# Substitutions in a minibinder against a putative AraC family regulator

The site on this putative AraC family transcriptional regulator from Pedobacter sp. BAL39 mixes small hydrophobic patches with histidines and charged side chains. A binder must cover the nonpolar surface without leaving nearby polar groups unpaired. Every structure and effect described here was computed, and none was measured.

Target sequence: MEMRNIKMERLNLIIHNSANTAPNRIFNLFSTLLEKQFPVEDHTQPIELRSPSEFASRLNIHVNHLNRTLKTIAQKTTSQLINERILREAKSLLRHTDWSVATISFVLGFSELTNFHTFFKKHTNWSPVRFRHSFSS

Starting binder sequence: SKAEKELKKQFEIKIAAWDEFSRIVDEVGKAGNSPGAKKLKKEEKKMAVLAREADERYLAALKEYRKALAAQ

The 72-residue binder engaged the site with two helices. Helix 1 faced target residues including His117, Lys121, Val129 and His133, while helix 2 lay along target Asp98 to Ala102. All substitutions were in the binder, and each variant was built on and compared with the running best, initially the starting design.

1. D19Y with E44S decreased predicted affinity. Binder Asp19 in helix 1 had formed a salt bridge with target Arg130, and Glu44 in helix 2 had rested against target Thr114. Tyrosine lacks the charge and serine has less reach, but the variant could not be placed reliably, so neither explanation was confirmed.

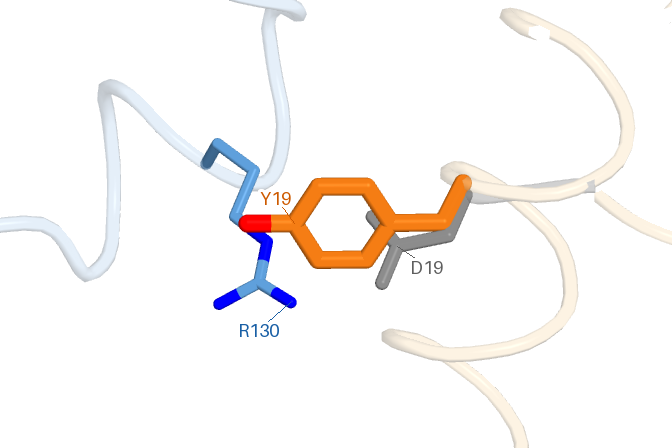
D19Y near target Arg130, overlaid on the earlier pose, with the old side chain gray, the new one orange and target residues blue. Only one of the repeated predictions is pictured each time, with dashes for its possible hydrogen bonds; some don't hold up in repeat predictions, and the text doesn't count them.

2. Predicted affinity decreased with F21E and D55W. Binder Phe21 in helix 1 had covered target Thr114 and His117, and Asp55 in helix 2 had hydrogen-bonded to the backbone of target Val101. The new binding geometry was uncertain; either a charge replacing the ring or bulk replacing the carboxylate could have been responsible.

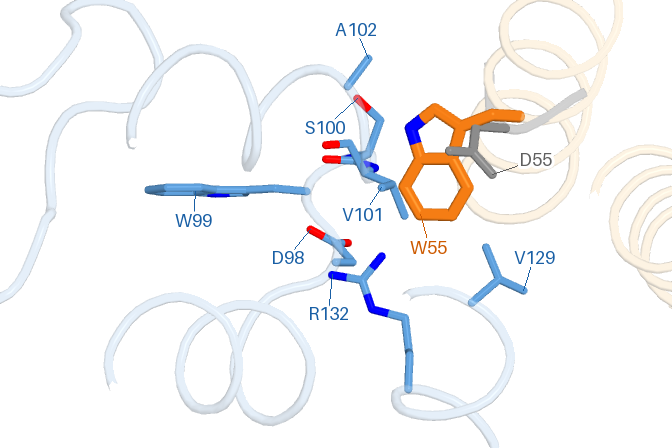
D55W overlaid on the earlier pose, near target Asp98 to Ala102, Val129 and Arg132.

3. Combining I15Q and F21L in helix 1 decreased predicted affinity. Binder Ile15 had only grazed target Val129, Arg130 and His133. Leucine kept position 21 hydrophobic but removed the flat face that had met target Thr114 and His117. No dependable model of the complex emerged, and the effects could not be separated.

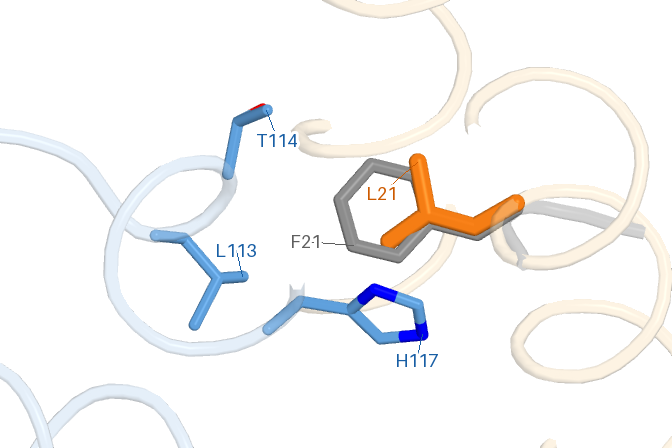
F21L overlaid on the earlier pose, near target Leu113, Thr114 and His117.

4. The helix 2 pair D55A and L59M also decreased predicted affinity. Alanine could not reproduce the hydrogen bond from binder Asp55 to target Val101, and flexible methionine replaced a leucine that had lain against target Asp98 and Ser100. Either may have mattered, as the variant's placement was unresolved.

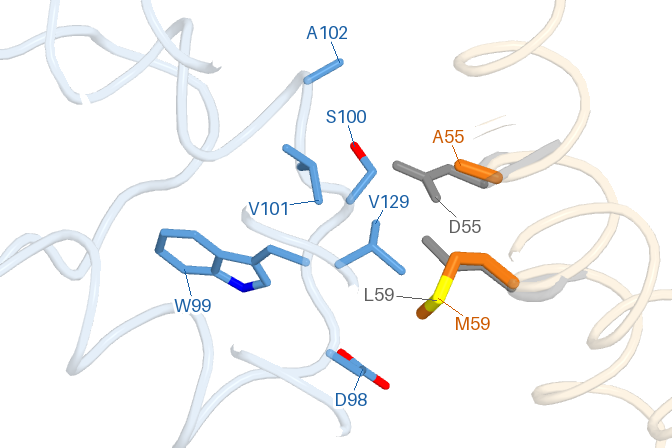
D55A and L59M overlaid on the earlier pose, near target Asp98 to Ala102 and Val129.

5. S22D produced a large increase in predicted affinity. Binder Ser22 in helix 1 had hydrogen-bonded to target His117 and Lys121. Aspartate kept the bond to His117, packed against both residues and formed a salt bridge with Lys121. Pairing the lysine with an opposite charge probably explained the gain, and this variant became the running best.

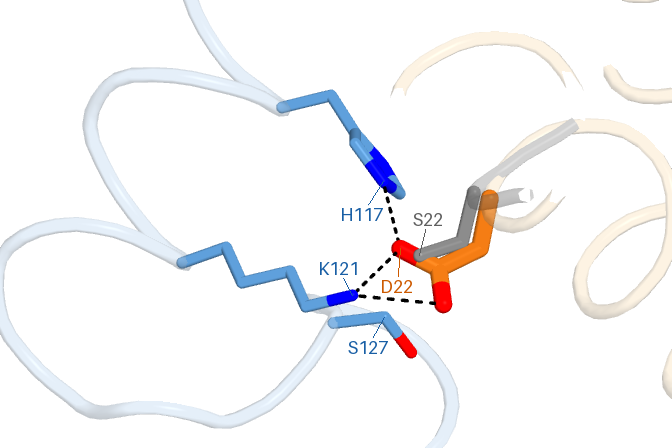
S22D beside target His117, Lys121 and Ser127.

6. With K14R and L62M, predicted affinity decreased sharply. In helix 1, binder Arg14 retained the lysine's hydrogen bond to target His133 and reached Val129, but brought its positive charge close to target Arg132. In helix 2, Met62 lost the leucine's contact with target Asp98. Both repulsion and lost packing were plausible causes.

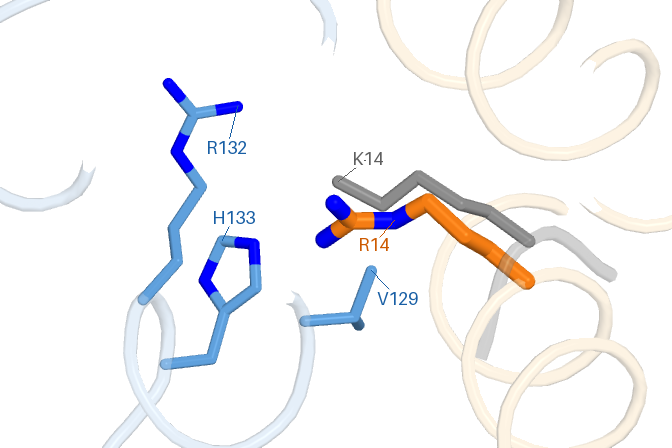
K14R beside target Val129, Arg132 and His133.

7. F21V alone caused a large decrease in predicted affinity. The binder lost the ring that had covered target Thr114 and His117 and could no longer be positioned with confidence. Valine is probably too short to span this patch, and it also favors helices less.

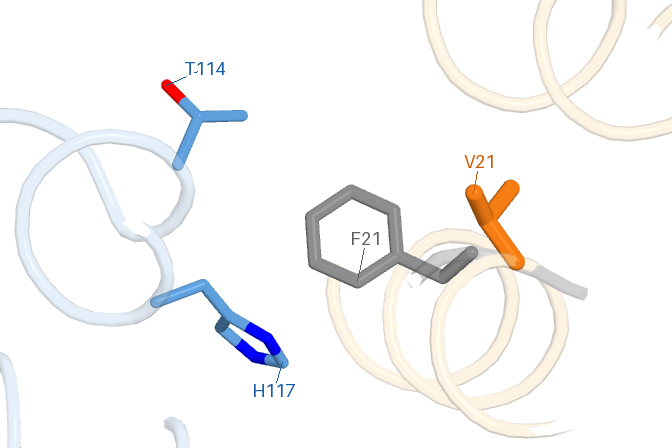
F21V beside target Thr114 and His117.

8. A large decrease in predicted affinity followed V25T with D55F. Threonine put a hydroxyl where binder Val25 in helix 1 had touched target His117. Phenylalanine removed the carboxylate that had sat against target Ser100 and bonded to the Val101 backbone. Both plausibly mismatched their surroundings, although the new contacts could not be established.

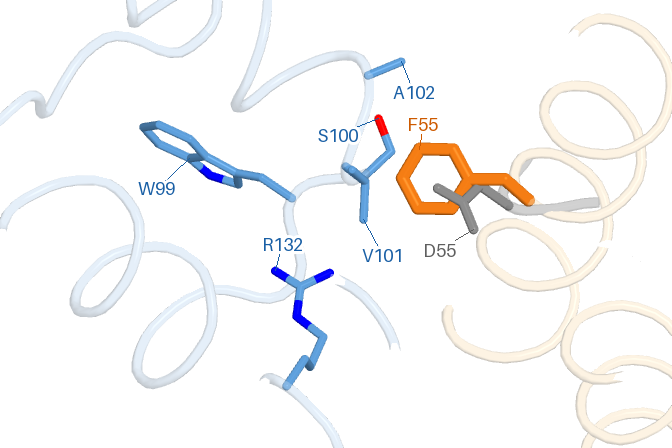
D55F overlaid on the earlier pose, near target Trp99 to Ala102 and Arg132.

9. R52M and D55E, both in helix 2, increased predicted affinity. Binder Arg52 had packed against target Ala102, whereas methionine met both Ala102 and Leu113, a nonpolar pair suited to an uncharged chain. Glu55 preserved the Ser100 contact and Val101 backbone bond, packed against Val101 and reached target Arg132 to form a salt bridge. Either could have driven the gain, and both entered the running best.

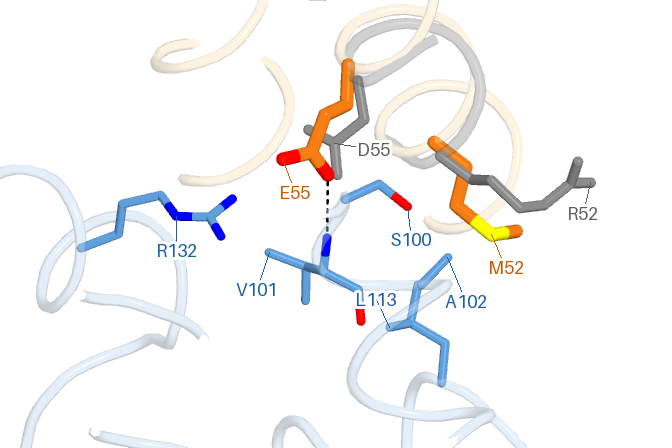
R52M and D55E beside target Ser100, Val101, Ala102, Leu113 and Arg132.

10. K14N left predicted affinity essentially unchanged. Binder Asn14 lost the hydrogen bond to target His133 and only brushed Val129, while binder Tyr58 came to rest against His133. The bond was apparently dispensable or compensated for, and the running best kept Lys14.

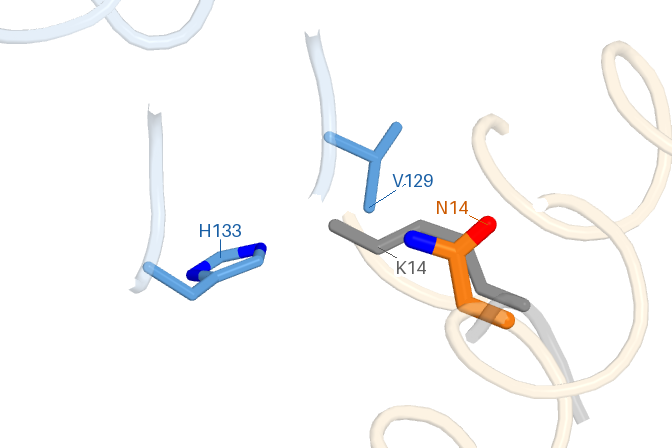
K14N beside target Val129 and His133.

11. Predicted affinity increased with K14Y and W18Y in helix 1. Binder Tyr14 hydrogen-bonded to target His133, as lysine had, and also packed against His133 and Val129. Tyr18 kept the tryptophan's contact with Val129 but lost target Val101 and Leu113. The added ring packing at position 14 may have outweighed that loss, but neither substitution was tested alone. Both were carried forward.

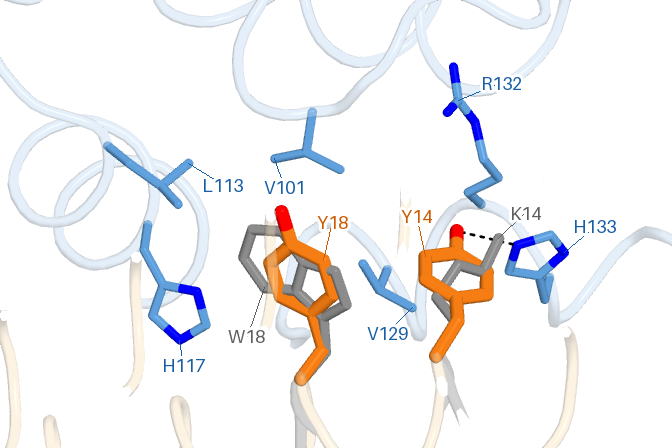
K14Y and W18Y beside target Val101, Leu113, His117, Val129, Arg132 and His133.

12. Y18H with D22S markedly decreased predicted affinity. Binder His18 still lay against target Val129. Ser22 hydrogen-bonded to target His117 and Lys121 but gave up the aspartate's packing and salt bridge. Given variant 5, this reversal was the likelier cause, although the smaller, more polar ring at position 18 may have contributed.

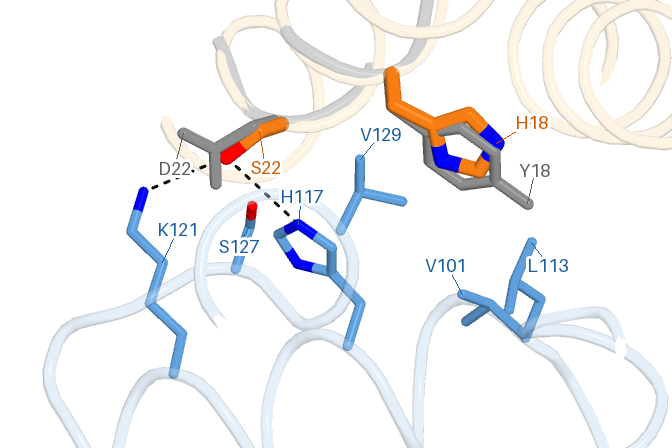
Y18H and D22S beside target Val101, Leu113, His117, Lys121, Ser127 and Val129.

13. E44P decreased predicted affinity. Binder Glu44 had packed against target Thr114, which proline scarcely reached. Proline also lacks the backbone amide hydrogen used in helical bonding, so it may have disturbed helix 2.

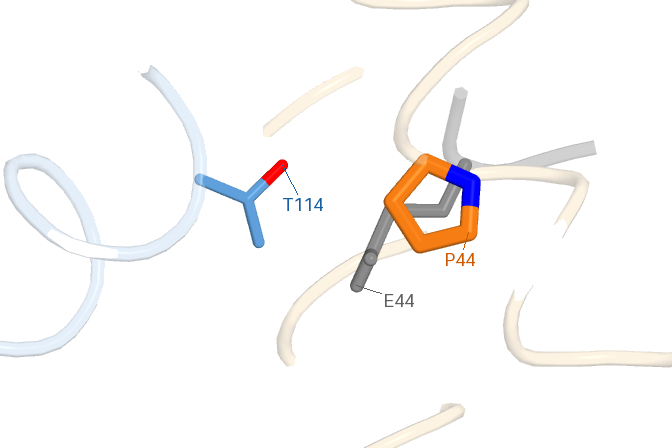
E44P beside target Thr114.

14. After F21Y, predicted affinity stayed about the same. The binder's ring still covered target Leu113, Thr114 and His117, its hydroxyl bonded to the Thr114 side chain and backbone, and binder Val25 gained contact with Thr114. The cost of stripping water from the hydroxyl may have offset these additions. Phe21 was retained.

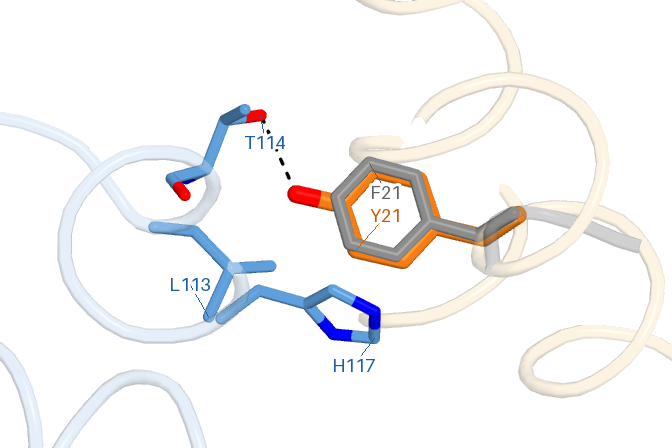
F21Y beside target Leu113, Thr114 and His117.

15. Pairing F21Y with Y58Q made little difference to predicted affinity. Binder Tyr21 and Val25 repeated the contacts of variant 14. In helix 2, Tyr58 had only skimmed target His133 and glutamine found no lasting partner, suggesting that this position contributed little here. Neither substitution was kept.

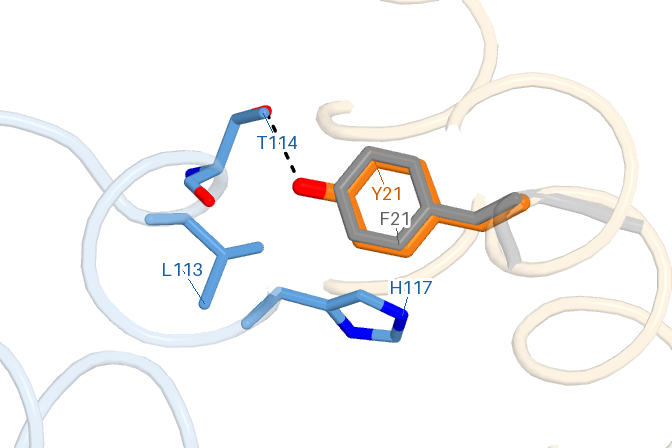
F21Y, from the variant also carrying Y58Q, beside target Leu113, Thr114 and His117.

16. D22M with L62A decreased predicted affinity substantially. Binder Met22 packed against target His117, Lys121 and Ser127 but lost the hydrogen bond and salt bridge, while Ala62 gave up a marginal contact with target Asp98. Elsewhere, binder Tyr18 and Tyr58 gained packing, and Ile15, Phe21 and Val25 lost some. Nonpolar contact probably could not replace the charge pair, although L62A may have shared the blame.

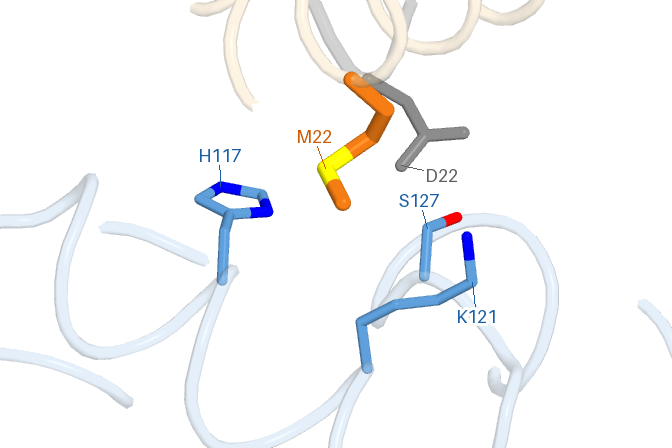
D22M beside target His117, Lys121 and Ser127.

The best design overall was variant 11, which carried K14Y, W18Y, S22D, R52M and D55E. Its predicted affinity was far higher than that of the starting design, and its interface was modelled with confidence.

Final binder sequence: SKAEKELKKQFEIYIAAYDEFDRIVDEVGKAGNSPGAKKLKKEEKKMAVLAMEAEERYLAALKEYRKALAAQ

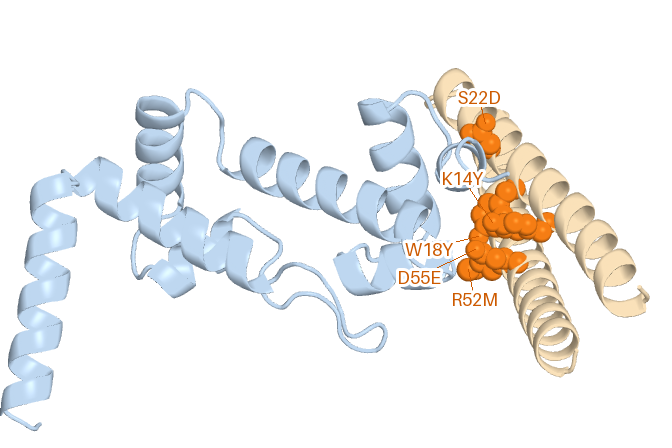
The final complex, with the target pale blue, the binder pale orange and side chains that differ from the start shown as orange spheres.

For this target, the predictions most clearly favored aspartate at binder position 22, paired with target Lys121 and His117, and an aromatic ring at 21 over target Leu113, Thr114 and His117. With support only from paired substitutions, they also favored methionine at 52 against target Ala102 and Leu113, glutamate at 55 linking the target's Val101 backbone and Arg132, and tyrosines at 14 and 18 around target Val129. Binder Asp19, Lys45 and Arg66 added salt bridges to target Arg130, Glu112 and Asp98, respectively, though none was tested alone.

The predictions argued against valine at binder position 21, proline at 44 and loss of the negative charge at 22. More tentatively, they disfavored leucine or glutamate at 21, nonpolar residues at 55 and arginine at 14 beside target Arg132. Extra hydrogen bonds, as with binder Tyr21, did not by themselves increase predicted affinity.